Reading the interface of a helical minibinder, mutant by mutant

The target is a DUF7344 domain-containing protein from Natronolimnobius. Its binding site is largely helical and takes in the N-terminal region, the stretch from Q57 to H66, and a patch around L103.

Target sequence: MNRTDTVHILASADRQIVLDELLVRNEELAVETLSEIVAARRHKLSPESVTETMVKQAQIRLVHEHLPTLADAGIINVSWSTQTITLCDGENTTRLLETAAELDNWPPADLQEPSRRKH

The binder is a 68-residue protein with two helices.

Starting sequence: MNPWEKFPDGYWEFKREHKKQKKKFDELIEKLEEDGELDSKTLNLVFKILDPFEDAYEAMIDYYAELA

Modelled complex:
Amino acid sequence: MNRTDTVHILASADRQIVLDELLVRNEELAVETLSEIVAARRHKLSPESVTETMVKQAQIRLVHEHLPTLADAGIINVSWSTQTITLCDGENTTRLLETAAELDNWPPADLQEPSRRKH
Amino acid sequence: MNPWEKFPDGYWEFKREHKKQKKKFDELIEKLEEDGELDSKTLNLVFKILDPFEDAYEAMIDYYAELA
């Protein structure tokens, strides 16, 4: 994975939110849960204020565009039997995070996720 | 029927054009990297251009998904 590839991967607010959530939670995430998180963070809303339309739109973008992009790059694993996602702990993820660390706006802003402020 | 197939000309043409423009960005970024010019400052400038470009594409995905 070269540096051009890492820039491409990081050039999406959705994909940055996905990456940040997987890093911070350090656990397996359900596709539906991730869609709710992306919708909330993209619209800067609390989870209670996110509409079903916003979640559906986020899920379509994730399933159709972003999850295939991240999986093809070796950044995530997707389990279709459980509809869950994990972060790959490998060289490609390491290189991606090295590029992310160079970005002024990384990690993406989070209005409603208190776990991000603990450290 | 698949709702996505009801808009083959508008949606698929837009997706194809977005892919072409993204490839032009990739070629520029690769050239900067090859020349040793993709430092952190330049990277952040490139990213400021790419962010709204990708936001526009994702907004169009949302639009066509609603029409389907």

The structures and binding effects below may be plausible, but all are computed rather than measured. Each mutant is compared with the reference, the best design so far, which at first is the starting sequence. Mutations are always in the binder, and target residues are labelled as such.

We begin with E33→D, S40→N and E66→D. E33 forms a salt bridge with target R3, while S40 and E66 hydrogen-bond to target E102 and Q57. On this prediction, the mutations would make binding weaker. All three positions keep their partners, with N40 bonding to the backbone of target E102, so the contacts offer no clear explanation.

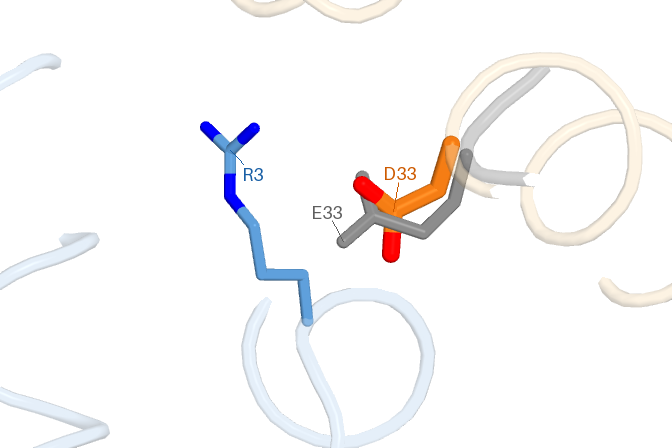
E33→D beside target R3, with the old side chain gray, the new one orange and target residues blue. In every panel, a dashed line is a polar contact in that particular model; only those that persist from model to model count as bonds in the text.

In the mutant L38→M, E54→R, D62→P and E66→Q, the original residues touch target R3, A11, R61 and Q57, respectively. If these changes are made, binding is likely to be poorer. R54 pairs with target E65 but sits near the like charge of target R15. P62 gives up a salt bridge and may strain its helix, M38 loses its packing, and Q66 has no steady partner.

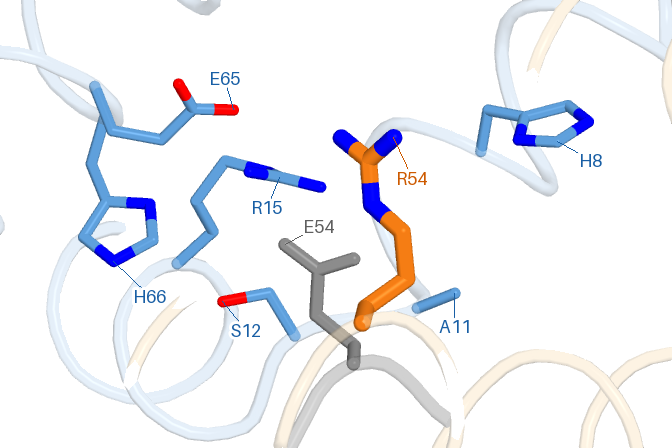
E54→R among target H8, A11, S12, R15, E65 and H66.

Next come K15→I, L38→Y and E54→F. K15 grazes target H64, L38 rests on target R3, and E54 lies against target A11. The combination likely disfavors complex formation strongly. No reliable binding arrangement emerges, so crowding by the two aromatic rings is only a guess.

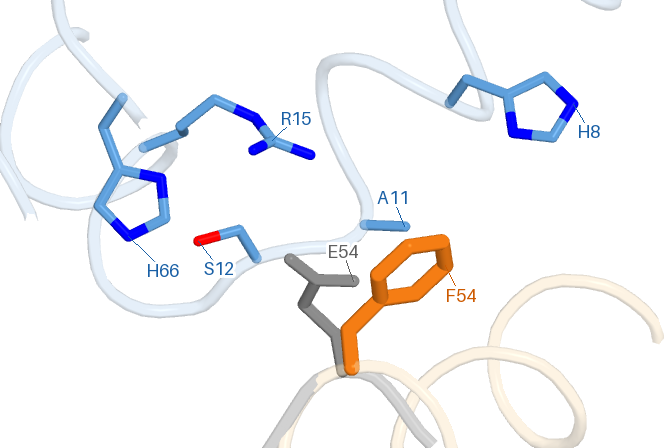
E54→F with target H8, A11, S12, R15 and H66.

D26→E, E33→Q, D39→E and D55→N alter four acids. D26 touches target T4, D39 skims target R3 and E102, and E33 and D55 pair with target R3 and R42. When these mutations enter the reference, predicted binding is weakened. Both salt bridges go, although binder E37 picks up target R3. E26 also approaches target D5, where acid may repel acid.

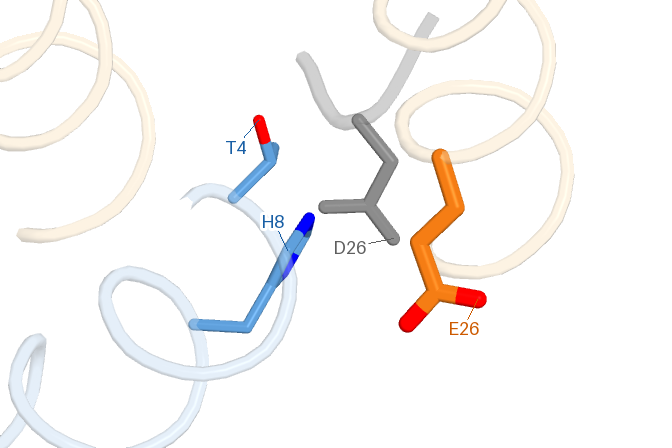
D26→E near target T4 and H8.

L38→I, L50→I and E54→I place isoleucine at a position resting on target R3 and at two facing target A11. The computed result for binding is a loss relative to the reference. I54 still meets target A11, but I50 hardly does, and I38 keeps only its backbone hydrogen bond. Isoleucine branches closer to the main chain than leucine and may fit these surfaces less well.

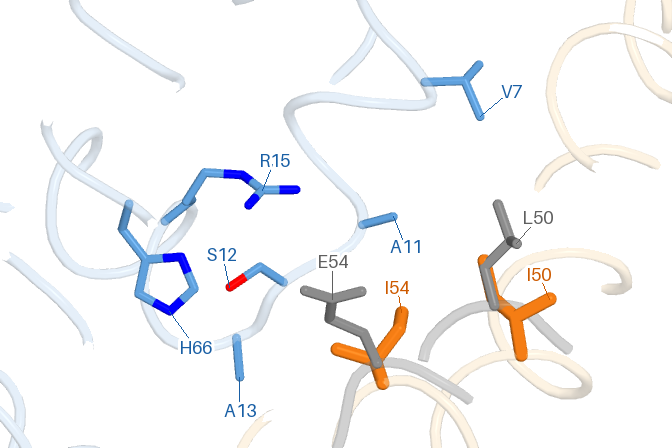
E54→I and L50→I near target V7, A11, S12 and R15.

Consider Y11→R, K15→F and Y57→W. Y11 and K15 brush target H64, and Y57 lies against target E65 and hydrogen-bonds to it. The prediction is that this set would make binding weaker. W57 preserves both interactions, but neither R11 nor F15 finds a steady partner. Binder D26 and E58 also lose packing, so the cost may be spread out.

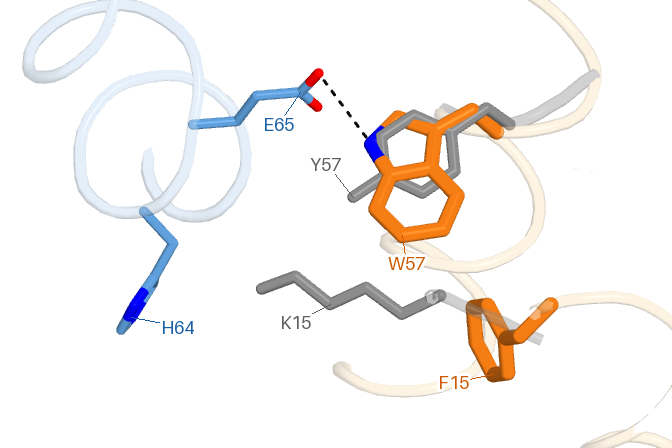
Y57→W and K15→F beside target H64 and E65.

E33→L, L38→I and D62→A replace two residues that hold target R3 and one that pairs with target R61. With these mutations, binding is likely to be far poorer. The model yields no trustworthy complex. Removing acidic partners from arginines at opposite ends of the site is a plausible cause.

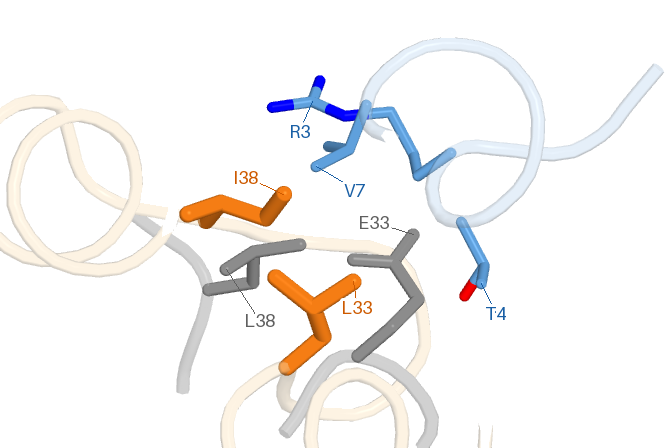
E33→L and L38→I near target R3, T4 and V7.

Now take D26→H, D55→Q and D62→Q. D26 rests on target T4, while D55 and D62 form salt bridges with target R42 and R61. This mutant likely disfavors complex formation. H26 adds hydrogen bonds to target D5 and H8, and Q62 still bonds to target R61, but Q55 loses contact. The neutral bonds may not make up for the missing charge pairs.

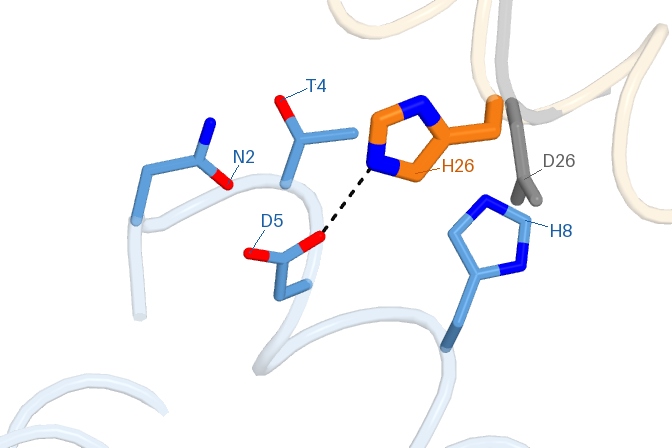
D26→H among target N2, T4, D5 and H8.

E30→Q, E54→L and E66→T replace glutamates that touch target T4, A11 and Q57, respectively. Once they are introduced, modelled binding is weakened. Q30 adds a hydrogen bond to target T4 and L54 stays on target A11, but T66 scarcely reaches target Q57. Binder D26 and E58 again lose packing, which may contribute.

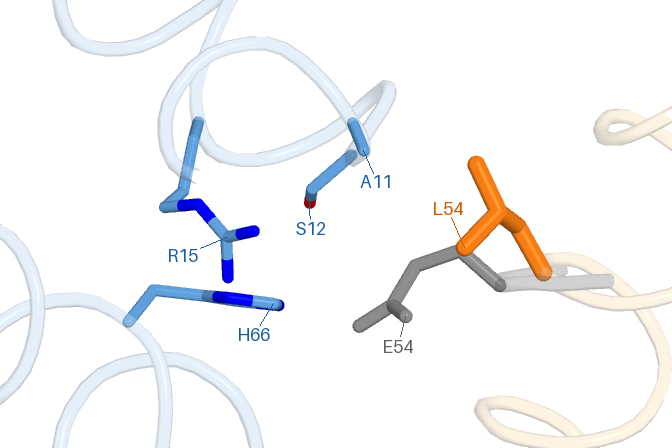
E54→L with target A11, S12, R15 and H66.

Y11→D, E30→A and L38→A shorten side chains that graze target H64 and rest on target T4 and R3. For binding, the predicted result is a loss against the reference. D11 has no stable contact, A30 hardly meets target T4, and A38 retains only its backbone bond. Binder L43 also slips off target E102 and L103, so reduced packing is a likely reason.

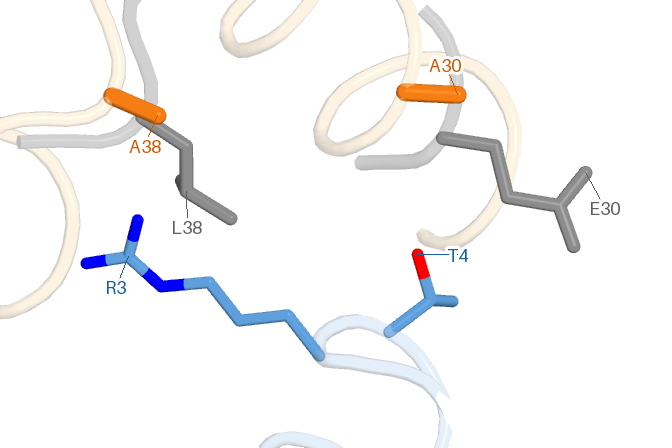
L38→A and E30→A beside target R3 and T4.

In K22→H, F47→A and E54→N, the original lysine lies on target H8, the phenylalanine covers target L10, A11 and L103, and the glutamate touches target A11. On this prediction, the mutations would weaken binding. H22 and N54 hydrogen-bond to target H8 and the A11 backbone, while A47 only skims target L103. Binder L38 loses its packing on target R3. The lost packing looks costly, but no single mutation can be blamed.

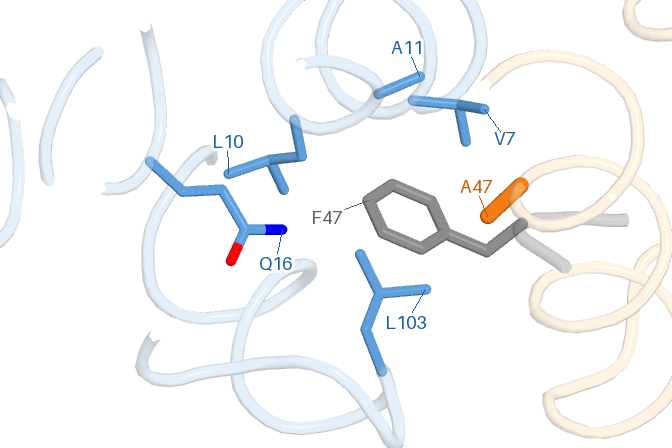
F47→A facing target V7, L10, A11, Q16 and L103.

Another mutant combines K15→R, D26→N, I29→L and F47→Y. K15 grazes target H64, D26 and I29 rest on target T4, and F47 covers the patch around target L10. If these mutations are made, binding is likely to be comparable, and the reference stays. R15 bonds to the target H64 backbone, N26 to target T4, D5 and H8, and Y47 to target Q16. Packing lost at binder L38 and N44 may offset these additions.

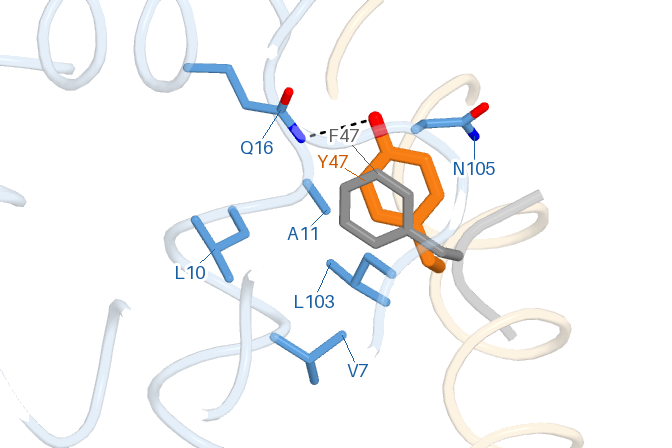
F47→Y with target L10, A11, Q16, L103 and N105.

L38→M, F47→Q, D55→T and D62→E change residues that contact target R3, the L10 patch, R42 and R61, respectively. Together they likely disfavor complex formation by a wide margin. E62 keeps its salt bridge and Q47 bonds to the target L10 backbone, but M38 and T55 nearly lose their arginines. Binder S40 and Y57 lose hydrogen bonds too, suggesting a loosening across the site.

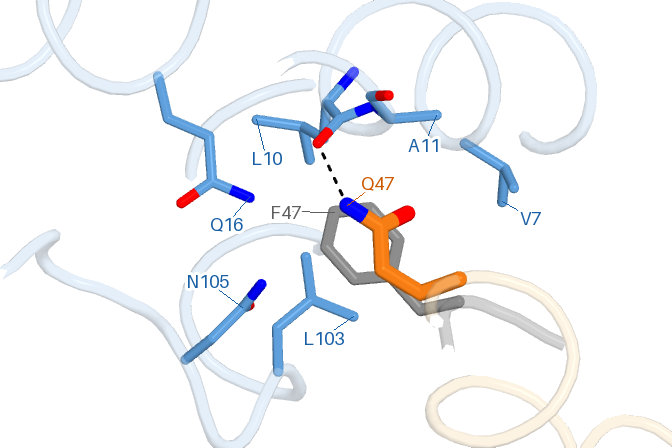
F47→Q with target L10, A11, Q16 and L103.

We turn to S40→R, F47→A and E66→D. S40 and E66 hydrogen-bond to target E102 and Q57, and F47 covers target L10, A11 and L103. When these are introduced, predicted binding is improved, and this mutant becomes the reference. R40 lies along target E102 and bonds to its backbone, while A47 and D66 make only faint contact. Binder L50 now meets target H8, and binder D51 bonds to target N105. A positive charge beside target E102 and D104 is an appealing explanation, since the other two mutations also appeared in losing mutants, but it is never tested alone.

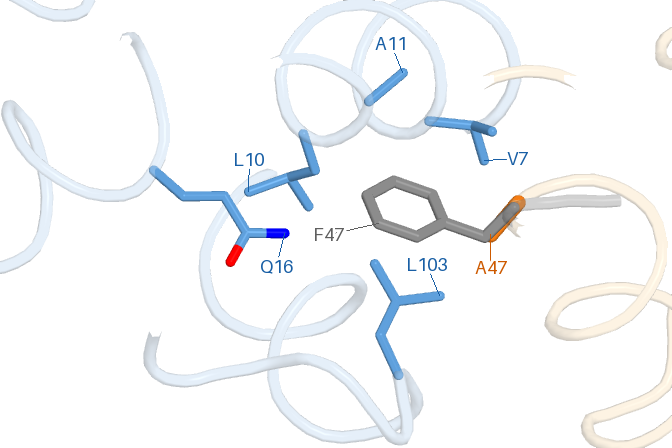
F47→A near target V7, L10, A11, Q16 and L103.

On that background come P3→Y, E33→R, R40→E and N44→G. P3 rests on target Q59 and I60, E33 pairs with target R3, and R40 and N44 bond to the backbone around target E102. The computed result for binding is a large loss, with no dependable pose. The charge reversals would put arginine against arginine and acid against acid, and glycine may destabilize the helix.

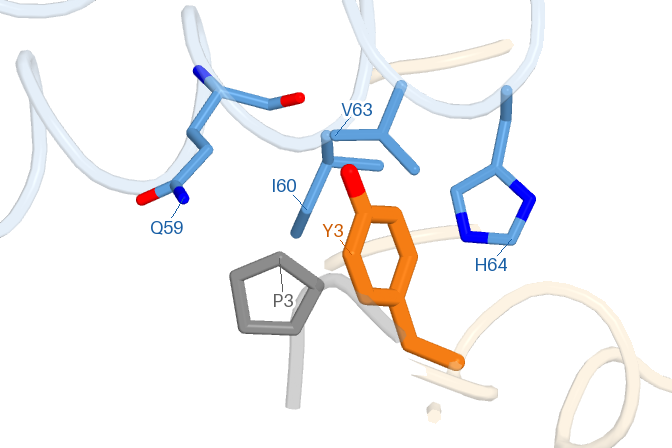
P3→Y, laid onto the reference's pose, near target Q59, I60, V63 and H64.

P3→S, F7→N, D55→I and Y57→H alter two loop residues lying on target I60, along with the partners of target R42 and E65. By this prediction, they would make binding much weaker. The complex cannot be modelled with confidence. Small polar side chains at positions 3 and 7 may leave hydrophobic target I60 poorly covered.

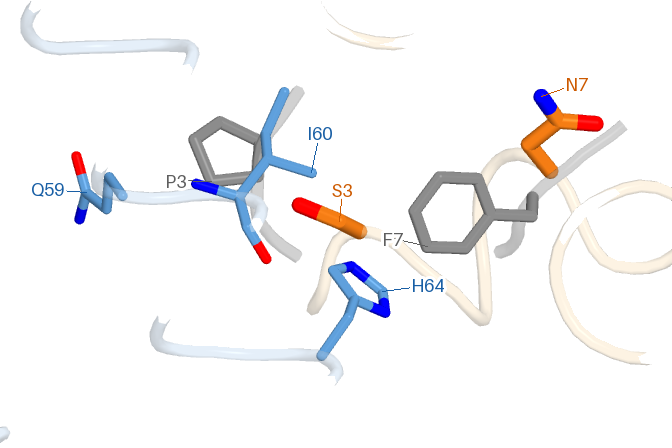
P3→S and F7→N, laid onto the reference's pose, beside target Q59, I60 and H64.

Next are P3→Y, K22→H, D26→Y and I29→T. P3 sits on target Q59 and I60, while the other three line target T4 and H8. If these mutations are made, binding is likely to be better, and the mutant becomes the reference. Y3 extends to target V63 and hydrogen-bonds to target Q83. H22 and T29 bond to target H8, and Y26 covers target T4, D5 and H8 while bonding to D5. Pairing surface coverage with hydrogen bonds probably helps, though the credit is shared. P3→Y and K22→H both appeared in losing mutants, so their companions evidently matter.

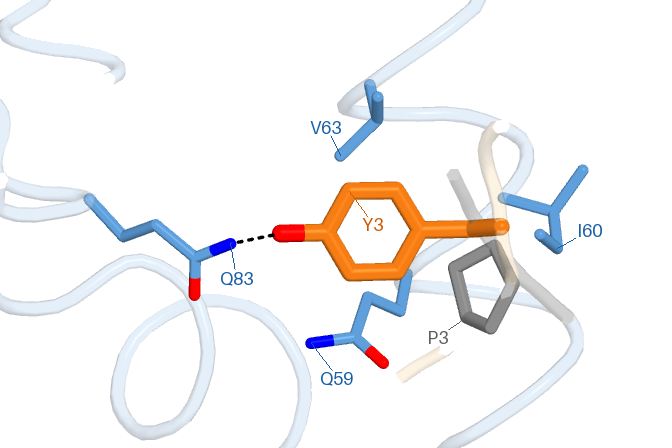
P3→Y with target Q59, I60, V63 and Q83.

Now consider K15→V, D51→L and D55→A. In this reference, K15 bonds to the target H64 backbone and pairs with target E65, while D51 and D55 only graze target A11 and R42. The set likely leaves complex formation about the same, and it is not carried forward. V15 loses its partners, L51 settles against target A11, S12 and N105, and A55 remains marginal. New packing may balance the lost polar contacts.

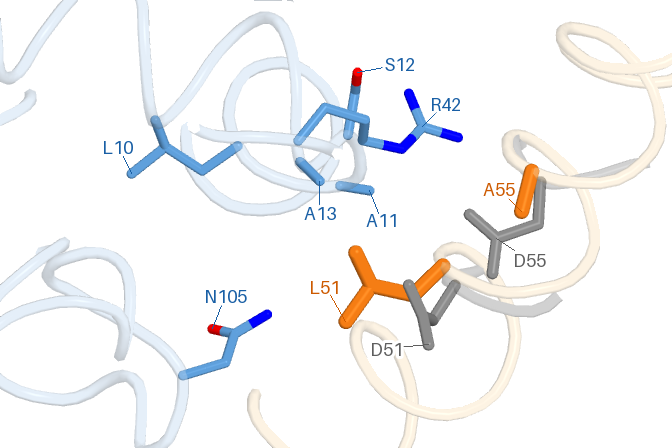
D51→L and D55→A near target A11, S12, R42 and N105.

In L43→M, E58→K and A65→K, the leucine rests on target R3, V7 and L103, and the alanine on target Q57 and I60. E58 bonds to target S12 and H66 and pairs with target R42. When these mutations are introduced, predicted binding is greatly weakened, and no reliable pose remains. K58 would face target R42 and R61, and K65 would lie near target K56, so repulsion is a plausible cause.

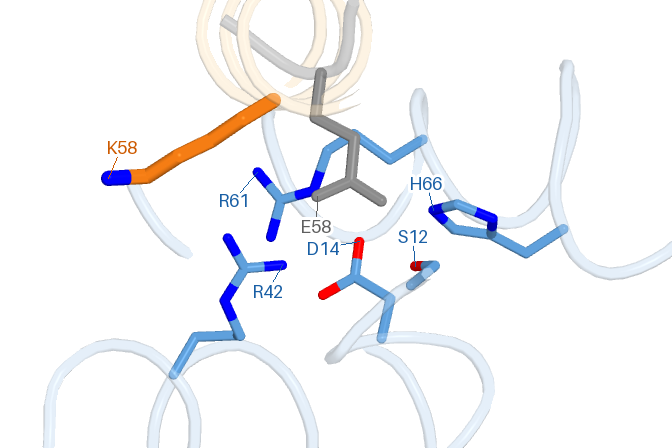
E58→K, laid onto the reference's pose, among target S12, D14, R42, R61 and H66.

The best design overall carries P3→Y, K22→H, D26→Y, I29→T, S40→R, F47→A and E66→D. Its interface is modelled with confidence, and it is predicted to bind far better than the start.

Final sequence: MNYWEKFPDGYWEFKREHKKQHKKFYELTEKLEEDGELDRKTLNLVAKILDPFEDAYEAMIDYYADLA

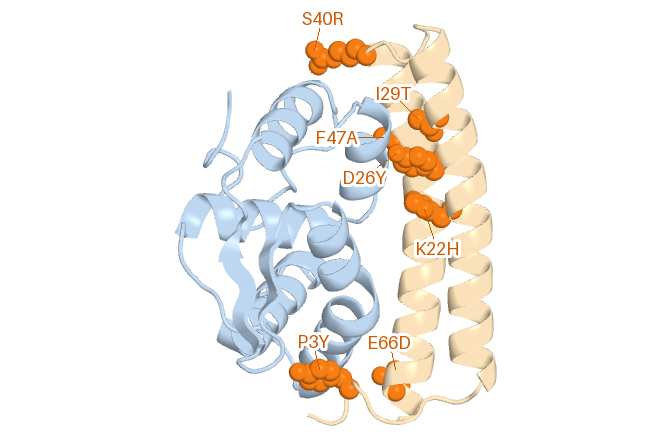
The final complex, with the target pale blue, the binder pale orange and the mutated side chains as orange spheres.

What does this target want? Because the mutations came in groups, the lessons are inferences. The predictions favor acids at binder positions 58 and 62, facing target R42 and R61, with glutamate at 33 and leucine at 38 beside target R3. They also favor keeping E54, which ends up paired with target R15, and placing arginine at 40 beside target E102 and D104.

Around target T4, D5 and H8, the preferred side chains both pack and hydrogen-bond, as binder H22, Y26 and T29 do. Aromatic residues at binder positions 3, 7 and 11 cover the surface from target Q59 to H64, and binder Y57 holds target E65. Leucines at 43 and 50 meet target V7, L103 and A11, while position 47 need not be large. The predictions argue against bringing like charges together, stripping acids from both ends of the site, and shrinking the side chains that cover target R3 and I60.